# Changing a nanobody against an archaeal AsnC/Lrp protein

The target is an AsnC/Lrp ligand binding domain-containing transcription regulator from a Thorarchaeota archaeon.

Target sequence: MIVVKIFLTIKVEPNYTDTVLSQLRSFKEVSQTCLVDRGCYDIIAIIDVESFEDYRVFSVDTLAKLSHLEDYTSFITLGV

Starting nanobody, numbered sequentially along the chain: QVQLQESGGGLVQAGGSLRLSCAASGIDISLARIAWYRQTPGKQRERIAIILRDGATEYVDSVKGRFTISRDDAKNTMYLQMNSLIPEDTAVYYCNLIEFGFIGPLKFWGRGTQVTVSS

Folding the sequences together gives this model.
């Protein structure tokens, strides 16, 4: 079985980075997070799911609960 | 094509009430995060109220207890009930809709409606 890894770059409302980071770490789909000190985005997260449909559901249902998340972009890993 | 149409703005006396509406077409608001923003001249747009898909709401302190955001998913319309208005509430009010998705969020804005509170 192939685990699908989605690489998220995330922009957060100013002063809420720790809040959003904590929320992201609470989701079982989120396997890794790190803070980024570059100006384009604030958090990088790795999402591990069993299918692209599971990631789509995660983005629509779970990411949508993060009221201080301003933006995100997904990158799909190729191969494996 | 997604369109957002605001209504309900205007002139009101301090202490009065207004209800703003934002009718959406081309998108199902039940799947979206919805917010109201306002902007005074010379300042950046600020988010004053947000309502999530599950109905959870958040407000900035300056409007908490006075303003209520709501959604009517059957009418594809969102609302901002504004009570106990003060002159500092004078601004252009914008509805904002964010559709979450695979690649990233899609963000939509209304044209804005003027609210003016006289003393």
């Amino acid at each position: 079985m192939i685990v699908v890894k989605i690489f998220l770059t995330i922009k957060v409302e100013p002063n809420y980075t720790d809040t959003v980071l904590s929320q992201l770490r609470s989701f079982k789909e989120v396997s890794q997070t790190c803070l980024v000190d570059r100006g384009c985005y604030d958090i990088i997260a790795i999402i591990d799911v069993e299918s692209f449909e599971d990631y789509r559901v995660f983005s629509v249902d779970t990411l949508a609960k993060l009221s201080h998340l301003e933006d995100y972009t997904s990158f799909i890993t190729l191969g494996v | 094509q997604v369109q957002l149409q605001e209504s309900g703005g205007g002139l009101v006396q301090a202490g009065g009430s207004l209800r703003l509406s934002c009718a959406a077409s081309g998108i199902d608001i039940s799947l979206a995060r919805i917010a109201w923003y306002r902007q005074t001249p010379g300042k950046q747009r600020e988010r004053i109220a947000i309502i999530l898909r599950d109905g959870a709401t958040e407000y900035v302190d300056s409007v908490k207890g006075r303003f209520t955001i709501s959604r009517d998913d059957a009418k594809n319309t969102m609302y901002l009930q504004m009570n106990s208005l003060i002159p500092e509430d004078t601004a252009v009010y914008y509805c904002n809709l964010i559709e979450f998705g695979f690649i990233g969020p899609l963000k939509f804005w209304g044209r804005g409606t003027q609210v003016t509170v006289s003393s």

All structures and binding effects here are computed predictions, not laboratory measurements.

## p.Arg53Met

The binder's Arg53, in CDR2, forms a salt bridge with target Asp61 and hydrogen-bonds to the backbone of Val60. Does p.Arg53Met increase predicted binding, decrease it or leave it unchanged?

It decreases sharply, so the starting nanobody remains the working design. No reliable complex emerges, probably because uncharged methionine can supply neither interaction.

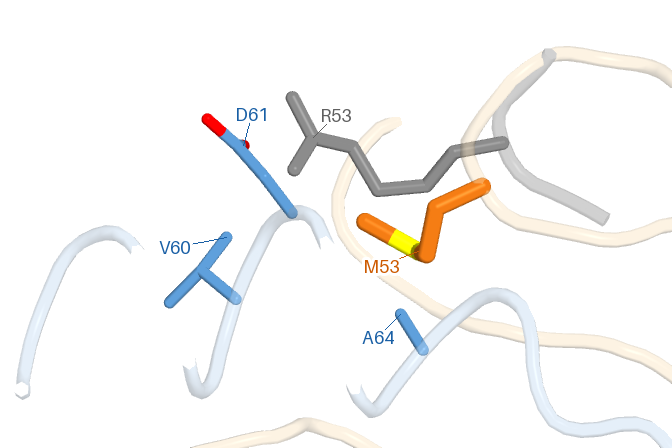
The p.Arg53Met site with Val60, Asp61 and Ala64, showing the old side chain in gray, the new in orange and target residues in blue. Here and below, any dashes link polar atoms that lie close in one sampled model; only those that persist from model to model count as bonds in the text.

## p.Gly101Thr and p.Phe102Met

In CDR3, Gly101's backbone bonds to target Ser59 and Tyr72. Phe102 rests against target Phe52, Tyr55, Arg56 and Ile76, with backbone bonds to Tyr55 and Ser74. After p.Gly101Thr and p.Phe102Met, is the binder predicted to attach better?

Yes, and both changes are carried forward. Thr101 bonds only to Tyr72, while Met102 retains the backbone bonds and lies against Tyr55 and Arg56. Binder Ile103 loses a bond to Ser74, but binder Phe100 reaches Val60. The loop may sit better, though neither change can be credited alone.

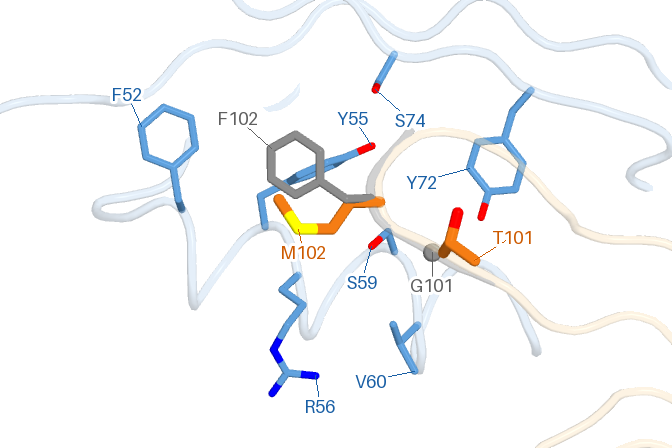
The p.Gly101Thr and p.Phe102Met sites with target Phe52, Tyr55, Arg56, Ser59, Tyr72 and Ser74.

## p.Arg33Gln

Arg33, in CDR1, hydrogen-bonds to the backbone of target Ser67 and Leu69. Going by predicted binding, keep or toss p.Arg33Gln?

Toss; modelled binding worsens greatly. The binder has no dependable placement, perhaps because the shorter glutamine cannot replace those bonds in this design.

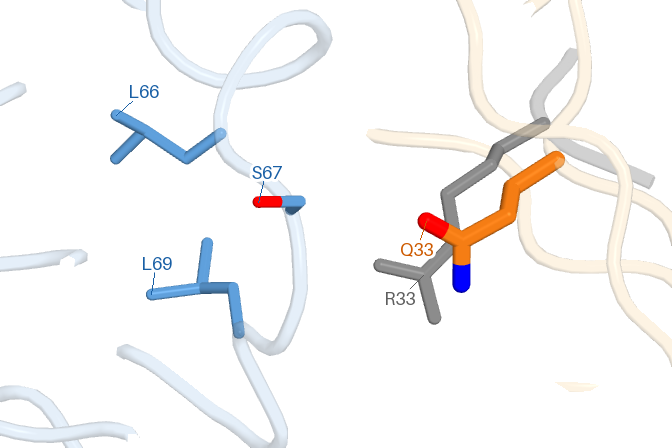
The p.Arg33Gln site with target Leu66, Ser67 and Leu69.

## p.Thr101Phe

The binder's Thr101 bonds to target Tyr72 through its backbone. What's the verdict on p.Thr101Phe?

Unfavorable, with weaker predicted binding, so threonine stays. The bond survives, but neighboring Phe100 loses target Val60, suggesting that the bulky ring shifts the loop.

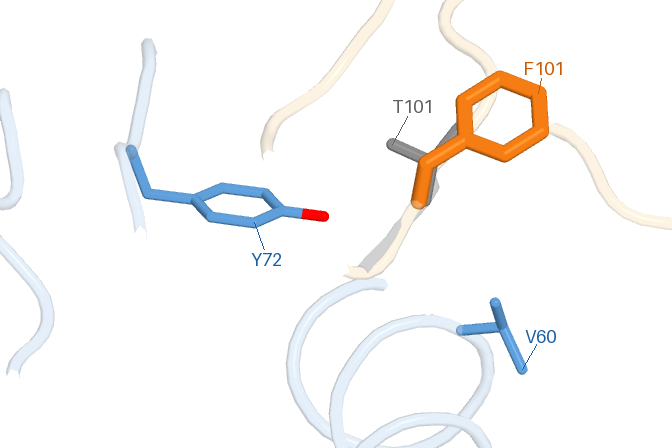
The p.Thr101Phe site with target Val60 and Tyr72.

## p.Phe100Tyr

Phe100, in CDR3, nestles among target Val60, Leu63, Ala64 and Tyr72. Is computed binding increased, decreased or unchanged by p.Phe100Tyr?

Decreased, and the change is dropped. Tyrosine misses Val60, and binder Arg33 loses its bonds to Ser67 and Leu69. The added hydroxyl probably fits poorly in this largely nonpolar patch.

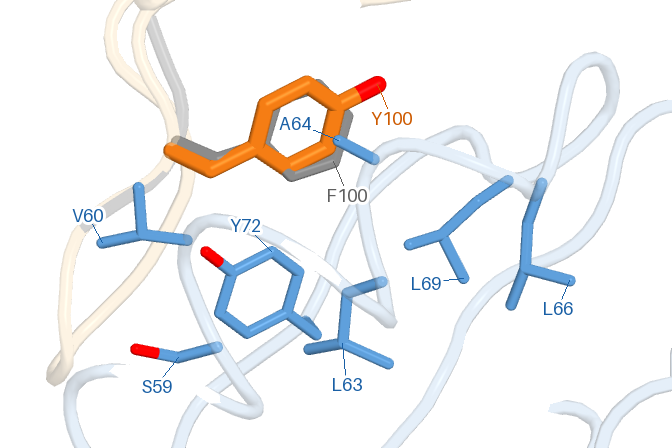
The p.Phe100Tyr site with target Val60, Leu63, Ala64 and Tyr72.

## p.Arg53Ser, p.Gly104Phe and p.Pro105Val

Binder Arg53 holds target Val60 and Asp61. In CDR3, Gly104 grazes Tyr72, and Pro105 leans on Asp71 and Tyr72. Is attachment expected to improve with p.Arg53Ser, p.Gly104Phe and p.Pro105Val?

No, it is predicted to be much poorer, and none is kept. The complex is too uncertain to show contacts. Losing Arg53 could suffice, as in the first trial, but the other changes may contribute.

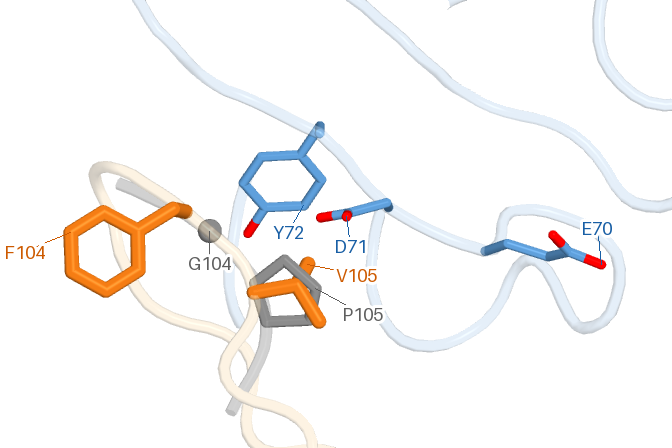
The p.Gly104Phe and p.Pro105Val sites with target Glu70, Asp71 and Tyr72.

## p.Gly104Arg

The binder's Gly104 only brushes target Tyr72. Is p.Gly104Arg one to keep or toss?

Keep; predicted binding improves. Arginine also just skims Tyr72, so the contacts do not explain the gain. Attraction to the acidic Glu70 and Asp71 on this target strand is one possibility.

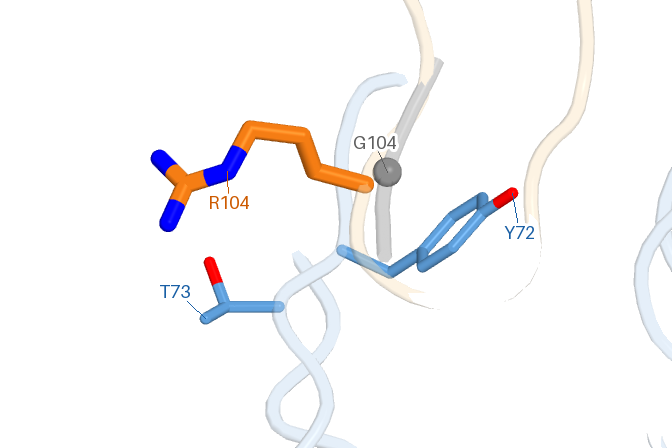
The p.Gly104Arg site with target Tyr72 and Thr73.

## p.Pro105Leu and p.Lys107His

In CDR3, Pro105 lies against target Asp71 and Tyr72, and Lys107 bonds to Glu70's backbone. How do p.Pro105Leu and p.Lys107His fare?

Unfavorably, with weaker modelled binding, so both are dropped. Leucine extends the contact to Leu69 and Glu70, and histidine preserves the bond. Giving up lysine's charge beside acidic residues may be the cost, but the changes are not separated.

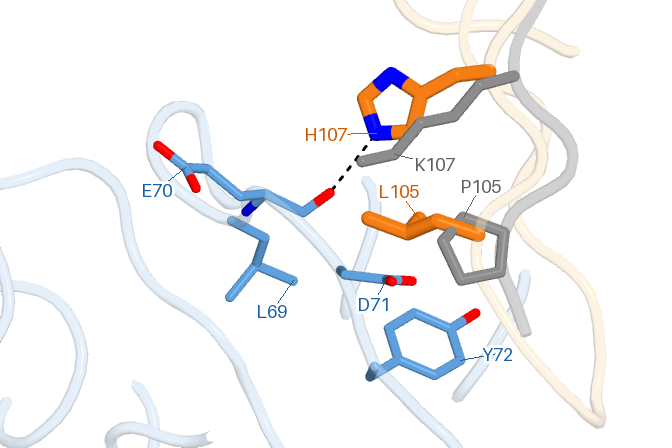
The p.Pro105Leu and p.Lys107His sites with target Leu69, Glu70, Asp71 and Tyr72.

## p.Leu31Ile, p.Arg33Gln and p.Pro105Leu

In CDR1, Leu31 has no lasting target contact, while Arg33 bonds to the backbone of Leu66, Ser67 and Leu69. Binder Pro105 meets Asp71 and Tyr72. Do p.Leu31Ile, p.Arg33Gln and p.Pro105Leu raise predicted binding, lower it or leave it alone?

They raise it, and all join the working design. Ile31 still has no steady contact, Gln33 bonds to the backbone of Ala64 and Leu66, and Leu105 spans Leu69 through Tyr72. Binder Lys107 now also rests against Glu70. Since p.Arg33Gln did badly alone, its effect apparently depends on the surrounding residues, and no single change earns the credit.

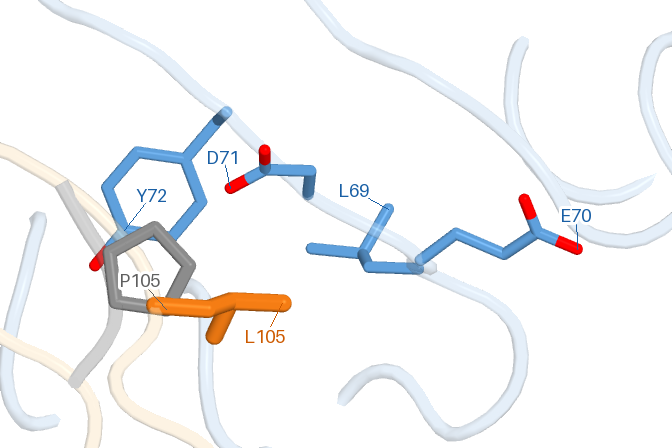
The p.Pro105Leu site with target Leu69, Glu70, Asp71 and Tyr72.

## p.Arg53Asn, p.Met102Asn and p.Leu105Tyr

Binder Arg53 engages target Val60 and Asp61, Met102 meets Tyr55, Arg56 and Ser74, and Leu105 covers Leu69 through Tyr72. Would the binder be expected to attach better after p.Arg53Asn, p.Met102Asn and p.Leu105Tyr?

No, far less well in the prediction, so all are discarded. No trustworthy arrangement appears. Asparagine cannot form the salt bridge with Asp61, a likely cause, though the CDR3 changes may also hurt.

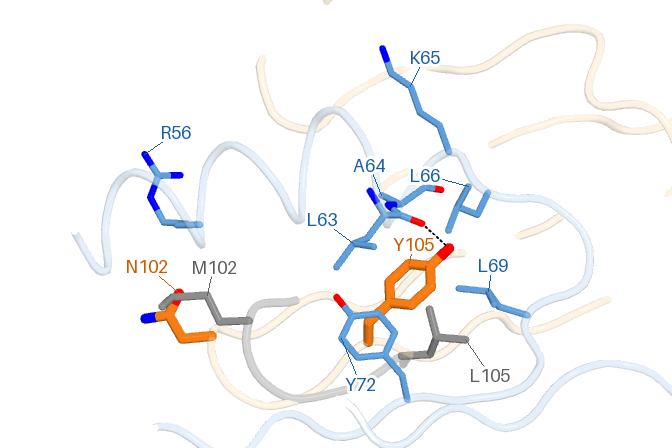
The p.Met102Asn and p.Leu105Tyr sites with target Arg56, Leu63, Leu69 and Tyr72.

## p.Met102Phe and p.Leu105Pro

Binder Met102 sits against target Tyr55 and Arg56, and Leu105 along Leu69 through Tyr72. Keep or toss p.Met102Phe and p.Leu105Pro, which restore starting residues?

Toss; computed binding worsens greatly. The model finds no convincing complex, although the starting design accommodated both residues. The other accumulated changes may rely on Met102, Leu105 or both.

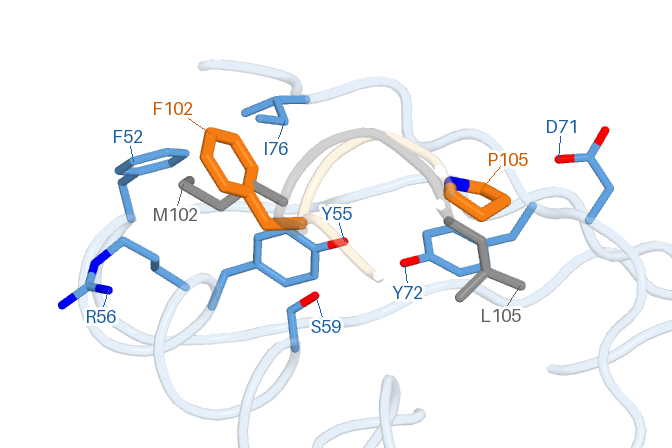
The p.Met102Phe and p.Leu105Pro sites with target Phe52, Tyr55, Arg56, Asp71, Tyr72 and Ile76.

## p.Ile103Glu

Ile103, in CDR3, pairs backbone to backbone with target Ser74. What's the verdict on p.Ile103Glu?

Unfavorable: predicted binding weakens, and isoleucine stays. The pairing holds, but binder Phe100 loses Val60. Glutamate favors an extended backbone less than isoleucine does, and its charge may suit this acidic strand poorly.

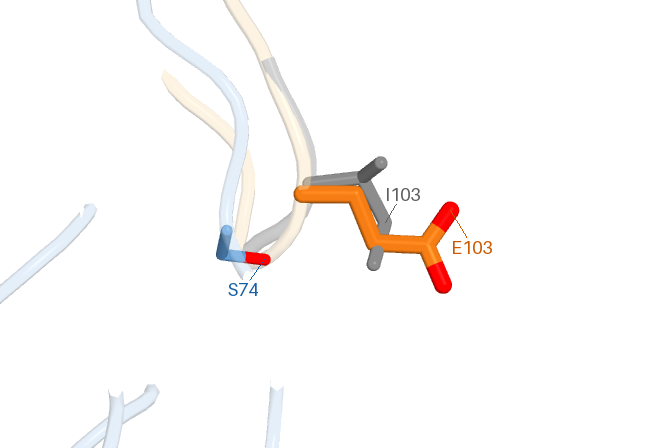
The p.Ile103Glu site with target Ser74.

## p.Phe100Met

The binder's Phe100 now touches target Val60, Leu63, Ala64, Leu69 and Tyr72. Is modelled binding increased, decreased or unchanged by p.Phe100Met?

Greatly decreased, so phenylalanine remains. Methionine misses Val60 and Leu69, although binder Ile103 regains a bond to Ser74. Together with the tyrosine trial, this suggests that the patch prefers a broad, wholly nonpolar ring.

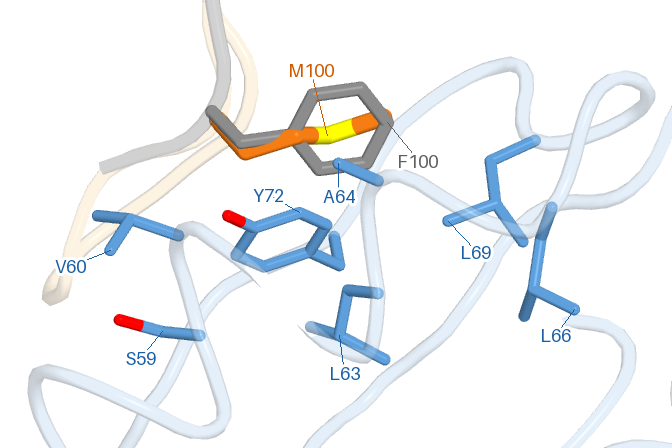
The p.Phe100Met site with target Val60, Leu63, Ala64, Leu69 and Tyr72.

## p.Leu52Phe

Leu52, in CDR2, lightly touches target Ala64, Lys65 and Ser67. Does p.Leu52Phe make for better predicted attachment?

No, much worse, and it is dropped. The ring presses against Lys65 and Ser67, but binder Arg47 and Glu58 lose hydrogen bonds to His68, and Phe100 loses Val60. The extra bulk probably pushes the binder out of position.

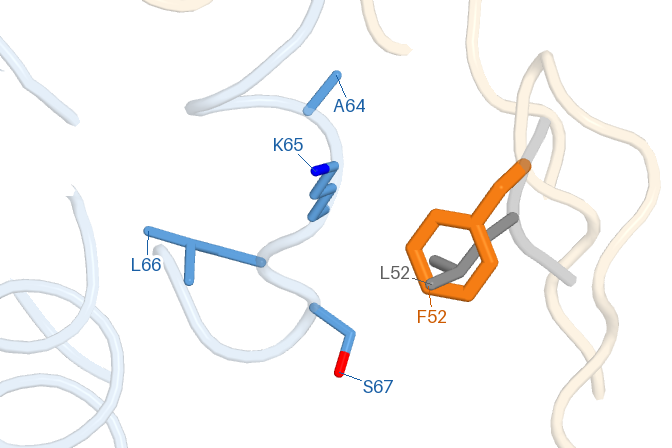
The p.Leu52Phe site with target Ala64, Lys65, Leu66 and Ser67.

## p.Ile103Val and p.Leu105Ser

Binder Ile103 pairs with target Ser74's backbone, and Leu105 covers Leu69 through Tyr72. Should p.Ile103Val and p.Leu105Ser be kept or tossed?

Tossed; expected binding falls steeply. With the binder's position unresolved, no contacts can be read. Both side chains shrink, perhaps leaving too little nonpolar surface along the strand.

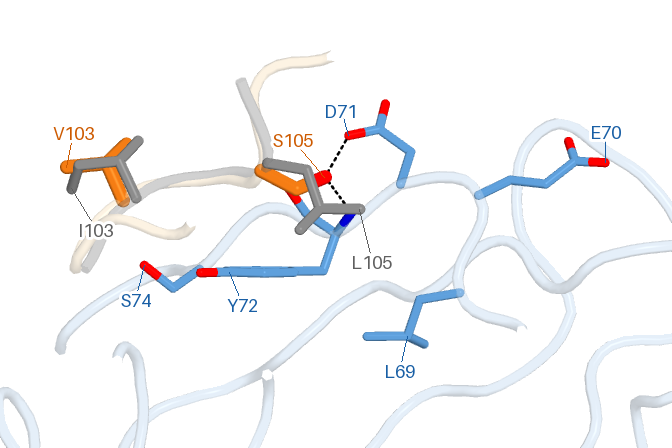
The p.Ile103Val and p.Leu105Ser sites with target Leu69, Glu70, Asp71, Tyr72 and Ser74.

## p.Arg104Val

The binder's Arg104 makes only glancing contact with target Asp71 and Tyr72. How does p.Arg104Val fare?

Very unfavorably, with far weaker predicted binding, so arginine stays. Valine meets Thr73 and binder Arg53 gains Ala64, but Phe100 loses Val60 and Leu105 loses Glu70. Arginine's advantage over both glycine and valine suggests that positive charge helps here.

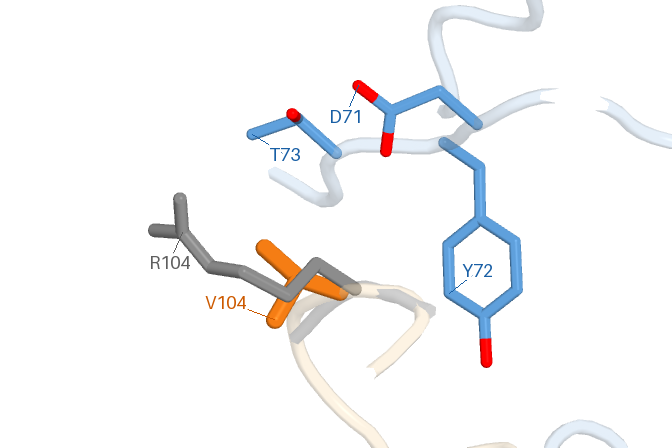
The p.Arg104Val site with target Asp71, Tyr72 and Thr73.

## p.Ile98Lys

Ile98, in CDR3, has no persistent target contact. Does p.Ile98Lys increase predicted binding, decrease it or leave it unchanged?

It increases it, and the change is kept. Lysine just reaches target Leu69 and Glu70. Binder Lys107 gains a salt bridge with Asp71, Leu105 pairs with Tyr72's backbone, and Ile103 adds a bond to Ser74. Leu105 lets go of Leu69 and Glu70, and binder Arg47 loses His68. The added charge may help align CDR3 with the acidic strand.

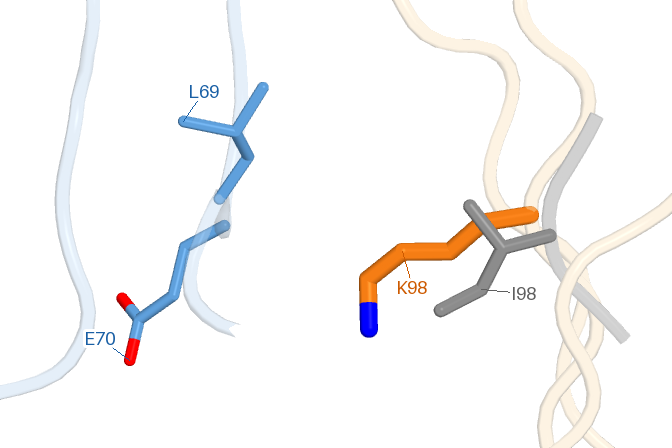
The p.Ile98Lys site with target Leu69 and Glu70.

## What this target wants from a binder

The best design carries p.Leu31Ile, p.Arg33Gln, p.Ile98Lys, p.Gly101Thr, p.Phe102Met, p.Gly104Arg and p.Pro105Leu. It is predicted to bind far better than the start, with a confidently modelled interface.

Its sequence is: QVQLQESGGGLVQAGGSLRLSCAASGIDISIAQIAWYRQTPGKQRERIAIILRDGATEYVDSVKGRFTISRDDAKNTMYLQMNSLIPEDTAVYYCNLKEFTMIRLLKFWGRGTQVTVSS

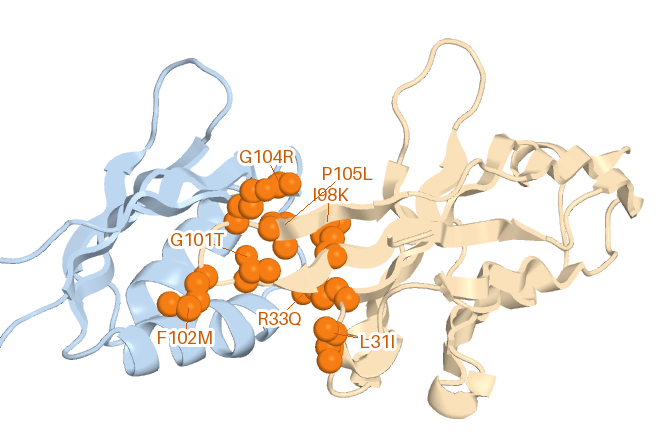
The final complex, with the target pale blue, the binder pale orange and side chains that differ from the start as orange spheres.

Against the target's helical surface, the predictions favor binder Arg53 opposite Asp61, Phe100 across Val60, Leu63 and Ala64, and Met102 beside Tyr55 and Arg56. Along the target strand from Glu70 to Ser74, they favor backbone bonds from binder positions 101 to 103 and 105, nonpolar Ile103 and Leu105, and positive side chains at 98, 104 and probably 107.

Around the target's Ser67 loop, the modelled interface uses binder Ile50 and Leu52 for close contact, and Glu58 and framework Arg47 for hydrogen bonds. Arg47 also forms a salt bridge with target Glu13. Binder Gln33 bonds to the backbone of Ala64 and Leu66, but is favored only in combination with other changes.

The predictions argue against removing Arg53 or Arg104, replacing Phe100 with tyrosine or methionine, putting bulky rings at 52 or 101, and placing an acid at 103. Loss of the contact between binder Phe100 and target Val60 repeatedly accompanies weaker predicted binding, so changes that disturb it are best avoided.